Scientist: The target is a winged helix DNA-binding protein from Alphaproteobacteria: MTVTHLELANTVERIYRRFADLLRVDLIRLGKDDISPAQVALLFNIGEDELSVRDLLDRGHYMGSNASYNLKQLAESGYVERQVMARDRRSARLKLTAKGHELCQALHELHEEYHDALTSNLEDQQEMETALRTLRRLEEFWTQTLRYGGVPVNGSVAVQEVRNRR

The starting minibinder has 74 residues: EVDEELVELVRDALENGSEESIAKAAERLREHDPAVIPPLRDVVARYGGEEGRESFNLLLFLYYWDFDDAFRFQ

Predicted structure:
Amino acid sequence: MTVTHLELANTVERIYRRFADLLRVDLIRLGKDDISPAQVALLFNIGEDELSVRDLLDRGHYMGSNASYNLKQLAESGYVERQVMARDRRSARLKLTAKGHELCQALHELHEEYHDALTSNLEDQQEMETALRTLRRLEEFWTQTLRYGGVPVNGSVAVQEVRNRR
Amino acid sequence: EVDEELVELVRDALENGSEESIAKAAERLREHDPAVIPPLRDVVARYGGEEGRESFNLLLFLYYWDFDDAFRFQ
């Protein structure tokens, strides 16, 4: 059977839902009832970064239509905070709080067990790295296609002669 | 009723994305009554759709946080 772009896209969609289910189980196991799997995904997206407004706008297209609501909820629950840069008061940064880092660390430790089960040898690790590269190419391709309205070619959009008729 | 200059500053900040353009829009927003925010959001959504609305909400998230801290001194 030939693996197609649509088969990969459908698989990505199913994987996203299963990962959210797994996060829900993890959160129950950790006794966390003030955060949802979608909100945890935002914490992972922020990670160790200090994000400007520009950074948030650039990431907004894949954070979903409720990203601002979820970030506000995370701030109210104490998982993220805004920091004003001392040397440039025009700049604000979004970062994880200690509470946010602690949750991400606890989840990371739980997921190390999953990682060990998935990667028992060098071949498993190489397959995972290859999969990541492929997924990054898909993300880049979709991002470029949505941004420029055409099929990208090596990081640029293939330009076709288009005429407005009528 | 929304000030057309404010609309253009906000649209420029969301499209341009530079820290300077964003800071300029945020500074101008602080000069206005917060009551302008809902109609301004509707105008932004009219031009940029749901993605434009969400981008504006992200800008407000950071901008609103600044004003919340300022209000704690009263």

Where do they meet?

Colleague: The target offers a nonpolar patch including V53, L56, L57, L71 and L94, bordered by arginines such as R54, R82, R89 and R90. The binder's fourth helix lays L58, F61 and L62 on it, followed by W65 in a loop, while its second helix contributes I22 and A23. All structures and outcomes here are computed predictions about the interface, not measurements. Each round changes the reference, meaning the best design so far.

Scientist: Does the L58→V + W65→M variant retain less affinity than the starting design?

Colleague: Yes, it is predicted to retain far less. Binder L58 packs against target L57, A67 and S68, and W65 covers a patch including target A75, R82 and L94. Both replacements are smaller and may leave gaps, but the variant has no reliable pose to inspect.

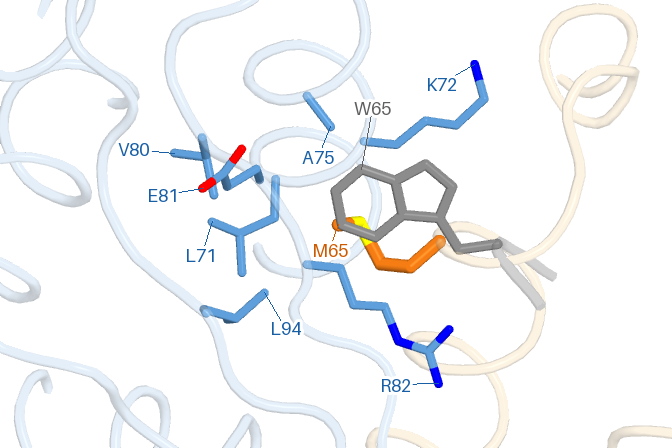
W65→M near target A75, R82 and L94, with the old side chain gray, the new one orange and target residues blue. Throughout, dashed lines are the polar contacts of just the one model drawn; the description keeps to bonds found in a majority of the models.

Scientist: Is the binder improved by W65→P + D66→E?

Colleague: It appears not; predicted binding hardly changes. Proline keeps only the contact with target R82, while the longer E66 forms a salt bridge with target R89. The binder shifts, bringing its Y63 and Y64 against R89 but losing contacts made by its L14, E19 and I22. Gains and losses may cancel, and the reference stays.

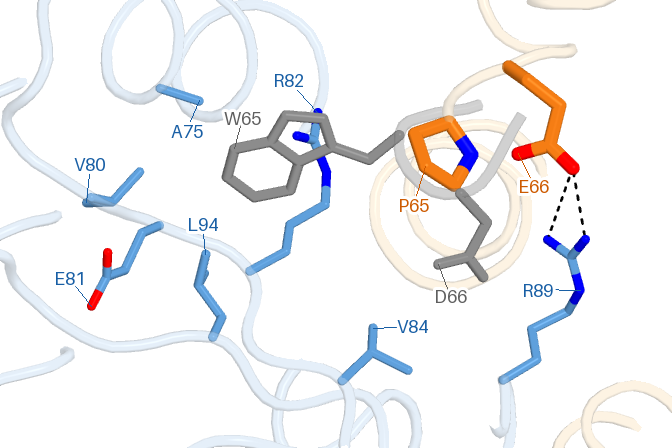
W65→P + D66→E near target R82, R89 and L94.

Scientist: Will the target be bound less tightly after E51→K + N57→T?

Colleague: Yes, far less tightly in the prediction, with no dependable pose. Both sit in the binder's fourth helix, where E51 has no lasting target contact and N57 only grazes target S68. Those contacts don't explain the drop.

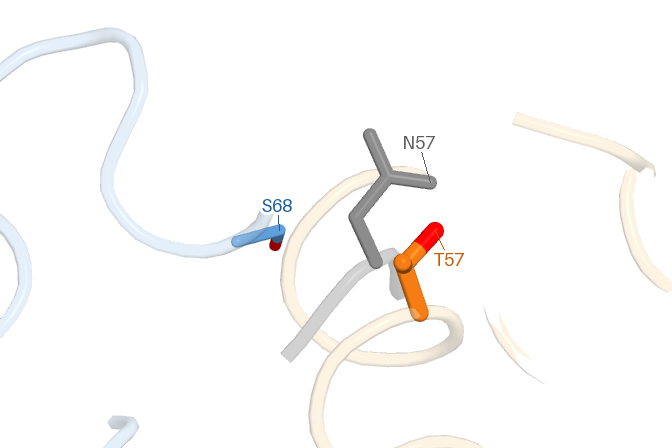
N57→T beside target S68.

Scientist: Does E54→N + L59→G leave less affinity?

Colleague: Yes, far less is predicted, and the placement becomes uncertain. Binder E54 hydrogen-bonds to target S68 and the backbone of A67 and S68, which a shorter, neutral asparagine may not manage. Binder L59 only brushes target V53, but glycine could destabilize its helix.

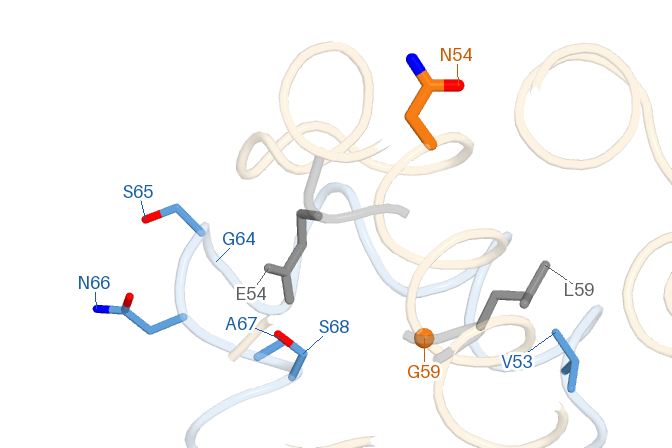
E54→N + L59→G near target V53, A67 and S68, with the variant laid onto the earlier design's pose.

Scientist: Do I22→F + W65→Y improve the binder?

Colleague: It appears not; predicted binding worsens, and no clear pose emerges. Binder I22 fits against target V53 and R54, where a phenyl ring may be too bulky. Tyrosine also offers less surface than W65 does to the patch around target R82. Either could matter.

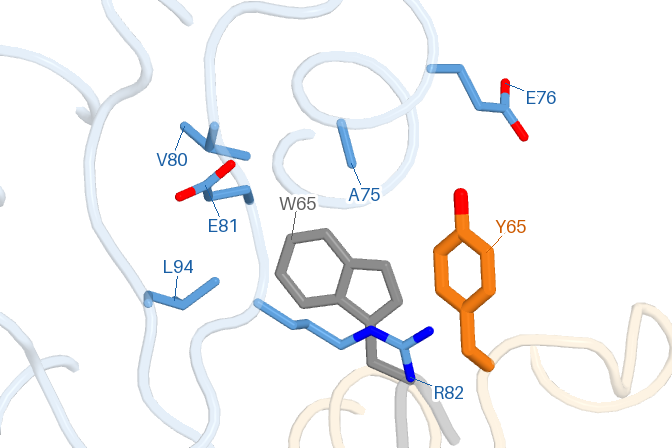
W65→Y near target A75, R82 and L94.

Scientist: Will binding be looser after L58→K + D66→G?

Colleague: Yes, much looser by prediction, without a trustworthy pose. Binder D66 scarcely reaches target R82, whereas L58 lies against target L57 and A67. Putting a charge into that nonpolar contact is the likelier problem, though it isn't isolated.

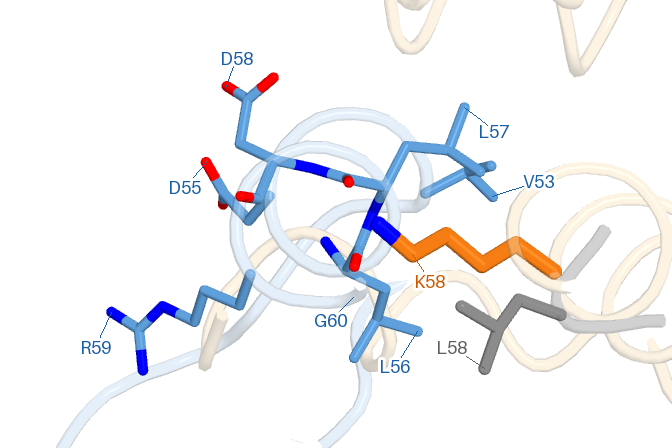
L58→K near target V53, L56 and L57, with the variant laid onto the earlier design's pose.

Scientist: Does E20→D + F61→Y + Y64→K retain less affinity?

Colleague: Yes, far less is expected, and the binder finds no settled position. Its E20 and Y64 contribute little contact, but F61 rests on target L71, K72 and L94. An added hydroxyl may fit poorly there, and lysine may be unwelcome near the target's arginines.

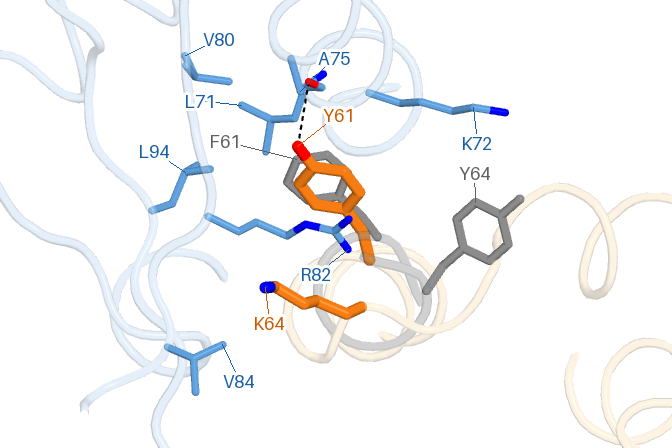
F61→Y + Y64→K near target L71, K72, R82 and L94.

Scientist: Is the binder improved by G17→R + A23→I?

Colleague: It appears so; predicted binding strengthens. In a binder loop, G17 hardly meets target R54, but arginine lies along target L57, hydrogen-bonds to its backbone and forms a salt bridge with target D58. Binder I23 extends alanine's contact with target R90 to S91. Binder E19 also gains a hydrogen bond to S91, and E27 a salt bridge with R90. Both changes enter the reference, with the credit undivided.

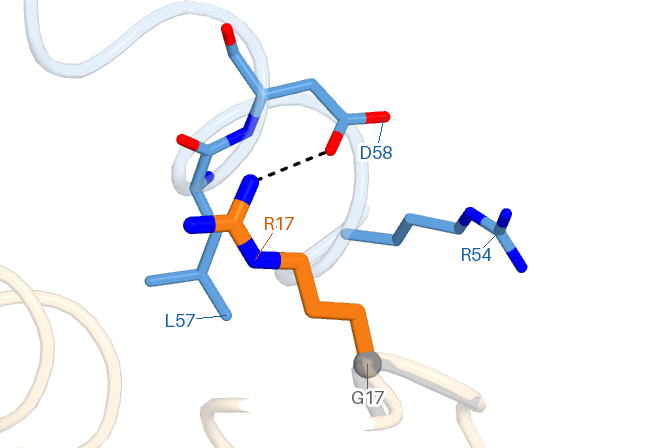
G17→R beside target R54, L57 and D58.

Scientist: Will the target be held less tightly after R30→D + F71→I + F73→P?

Colleague: No, more tightly, according to the prediction. Binder R30 sits near the likewise positive target R82, whereas aspartate pairs with target R89. In the binder's tail, neither phenylalanine holds a steady contact, but I71 packs against target S68 and Y69, and P73 against Y69. Better charge matching and tail packing plausibly outweigh the loss of binder E19's bonds to target S91 and R93. All three are carried forward.

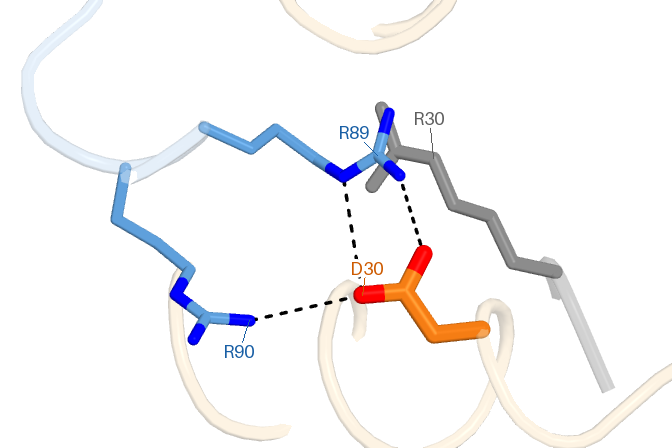
R30→D beside target R89 and R90.

Scientist: Does E15→R + I22→L leave less affinity than this new reference?

Colleague: Yes, less is predicted. Binder position 15 makes no stable target contact either way. At 22, leucine keeps target V53 but trades R54 for L57. Isoleucine's branching may fit better, although the charge reversal at 15 could also contribute.

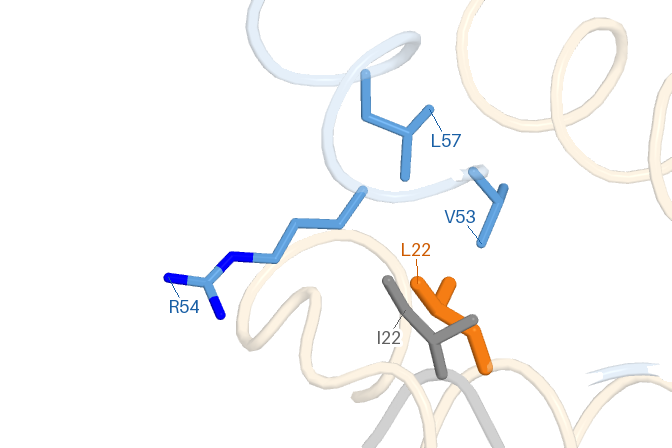
I22→L beside target V53, R54 and L57.

Scientist: Do I23→V + L58→E + F61→H make a better binder?

Colleague: It appears not; predicted binding worsens sharply, leaving no credible pose. Binder L58, now against target L56, A67 and S68, becomes charged, and F61, against target L71 and L94, becomes polar. That probably spoils the nonpolar core. Valine also offers target R90 less surface.

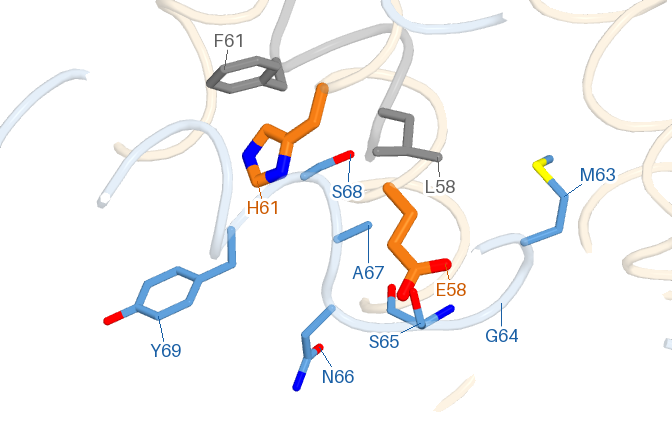
F61→H + L58→E near the target stretch from M63 to Y69.

Scientist: Will binding be less tight after E54→L + Y63→F + P73→L?

Colleague: Yes, the modelled loss is large. Leucine at binder 54 cannot make glutamate's hydrogen bonds to target A67 and S68. Binder F63 keeps target V53 and R89, but loses Y63's contacts with R90 and A92 and its backbone hydrogen bond to R89. Binder L73 lets go of target Y69. Each site loses something, so none can be singled out.

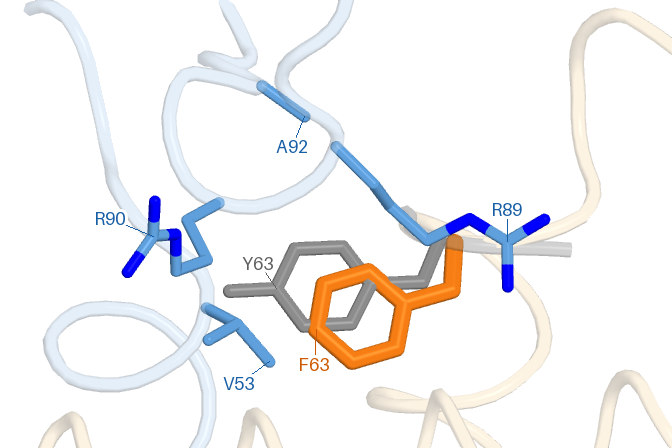
Y63→F near target V53, R89, R90 and A92.

Scientist: Does W65→P + Q74→N retain less affinity?

Colleague: No, it is predicted to hold more. In this reference, binder W65 packs only against target R82, and proline does the same. Binder N74 just grazes target N66, where glutamine has no steady partner. Such similar contacts don't explain the gain, though proline might stiffen the loop. Both join the reference.

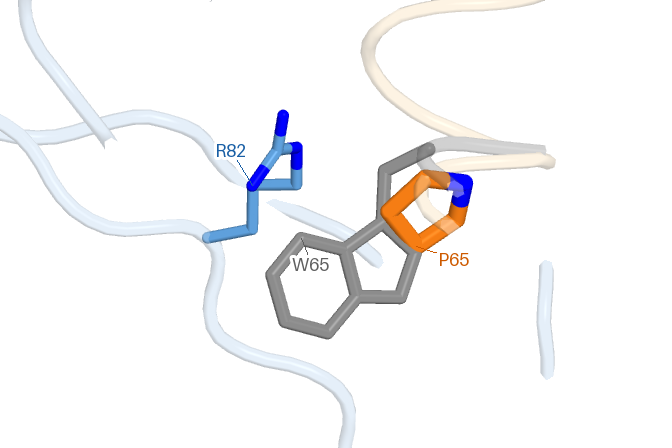
W65→P beside target R82.

Scientist: Is the binder improved by N16→W + N57→S + I71→F?

Colleague: It appears not; predicted binding falls steeply. Binder position 16 stays clear of the target, and 57 still only skims target S68. The visible difference is at binder 71, where phenylalanine leaves target S68 and Y69 for K72. Isoleucine may suit that spot better, but the other changes could contribute.

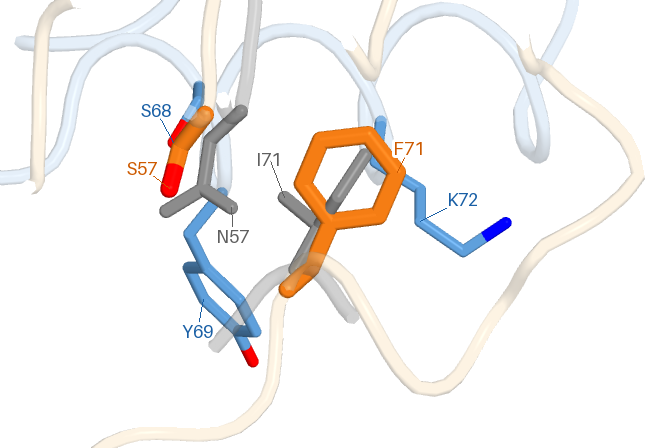
I71→F + N57→S near target S68, Y69 and K72.

Scientist: Will the target be bound less tightly after E54→D + L58→A?

Colleague: Yes, far less tightly in the prediction. Binder D54 keeps the charge but loses the hydrogen bonds to target A67 and S68, suggesting that reach matters. Binder A58 only brushes target L56 and S68, which leucine packs against. A new hydrogen bond from binder Y64 to target R89 doesn't compensate.

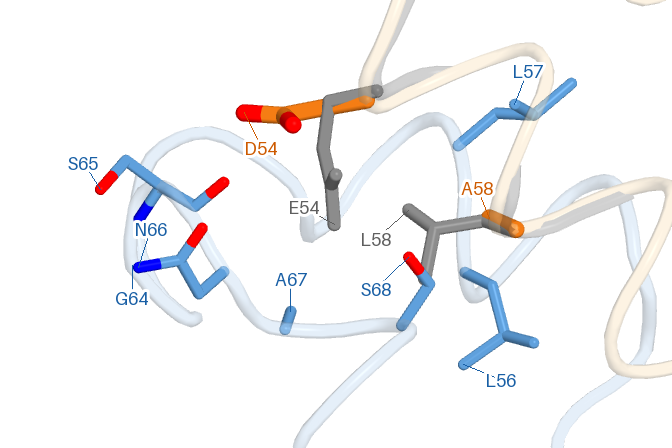
L58→A + E54→D near target L56, A67 and S68.

Scientist: Does I23→A + Y63→L leave less affinity?

Colleague: No, the predicted affinity is about the same. Binder A23 nearly loses touch with target R90. Binder L63 gives up target A92 but keeps V53 and R89, including the backbone hydrogen bond, which needs no aromatic ring. New packing of binder R17 on target R54, and P65 on target V84, may offset the losses. The reference stays.

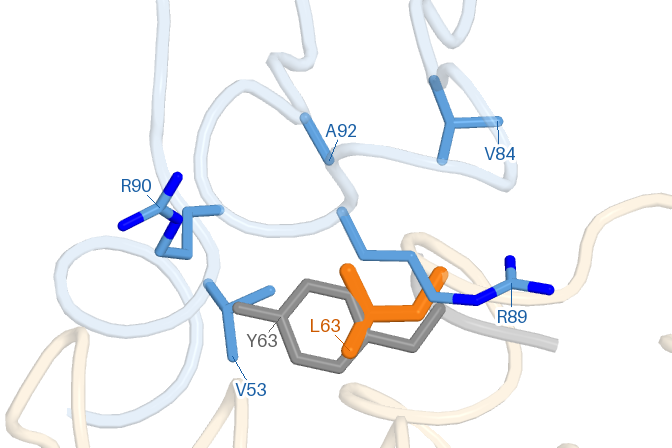
Y63→L near target V53, R89 and A92.

Scientist: Do R17→A + I23→L + E54→L improve the binder?

Colleague: It appears not; predicted binding is far weaker. Binder A17 keeps a backbone hydrogen bond to target R54 but loses arginine's hold on target L57 and D58. Binder L23 still meets target R90. Binder L54 rests against target G60, without the hydrogen bonds to A67 and S68. Losing polar anchors at both 17 and 54 is the probable cause.

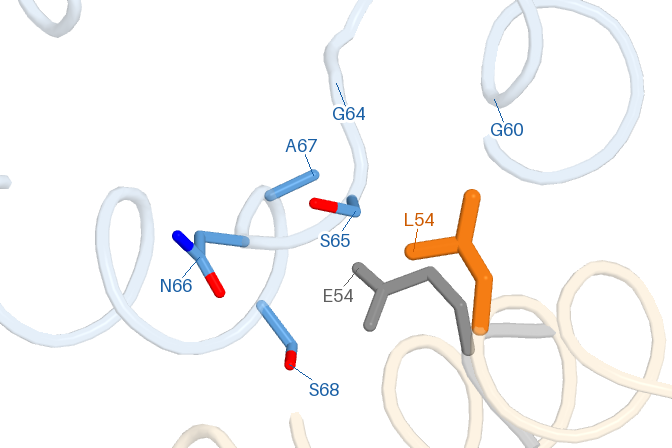
E54→L near target G60, A67 and S68.

Scientist: Will binding be looser after I22→L + Y63→L?

Colleague: Yes, it is predicted to be looser. Binder L22 keeps target V53 and R54 and adds L57. Binder L63 keeps V53 and the backbone bond to target R89, but stops packing against R89 and A92. Since Y63→L is tolerated alongside I23→A, and both variants with I22→L fall behind, suspicion leans toward position 22, though its contacts don't show why.

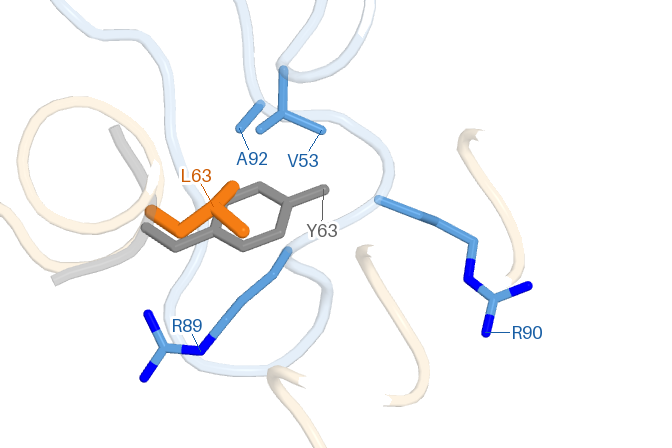
Y63→L beside target V53, R89, R90 and A92.

Scientist: Does E20→D + D68→S retain less affinity?

Colleague: No, about the same is predicted. Binder position 20 has no lasting contact either way. At binder 68, aspartate only grazes target K72, while serine's backbone hydrogen-bonds to it. Binder I71 also engages K72, but R17 loses its salt bridge with target D58. The exchange seems even, and the reference stays.

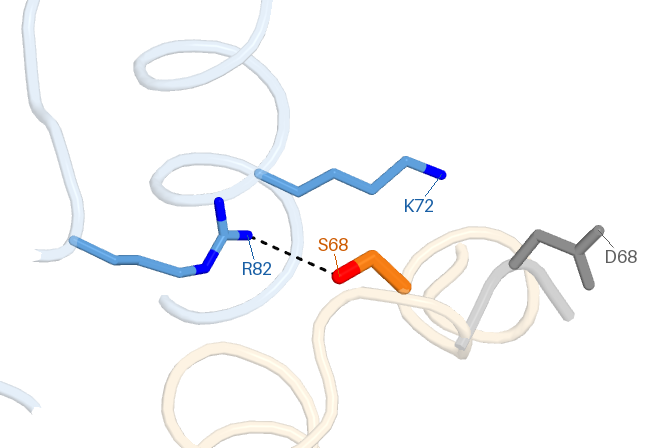
D68→S near target K72 and R82, with the old binder laid onto the new pose.

Scientist: Which design comes out best?

Colleague: The one carrying G17→R + A23→I + R30→D + W65→P + F71→I + F73→P + Q74→N. Its interface is confidently modelled, and it is predicted to bind far better than the start: EVDEELVELVRDALENRSEESIIKAAERLDEHDPAVIPPLRDVVARYGGEEGRESFNLLLFLYYPDFDDAIRPN

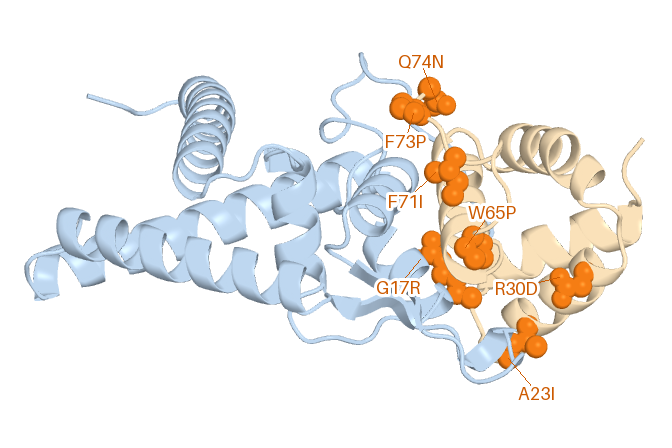
The whole final complex, with the target pale blue, the binder pale orange and side chains that differ from the start as orange spheres.

Scientist: What does this target want from a binder?

Colleague: Because changes come in groups, single positions remain inferences. The predictions favor a nonpolar core on the binder's fourth helix: L58 against target L56 and A67, F61 against target L71 and L94, and L62, never varied, against target V53 and L56. Beside it they favor E54, long enough to hydrogen-bond to target A67 and S68, and on the second helix I22, against target V53 and R54.

At the rim they favor complementary charges, with binder R17 facing target D58 and binder D30 facing target R89. Compact nonpolar I71 and P73 suit target Y69, and proline serves at binder 65, against target R82. Binder positions 23 and 63 look more forgiving, with 63 bonding to target R89 through its backbone.

They disfavor shrinking or charging binder L58, making F61 more polar, shortening E54 or removing its carboxylate, and replacing I22 with leucine or phenylalanine.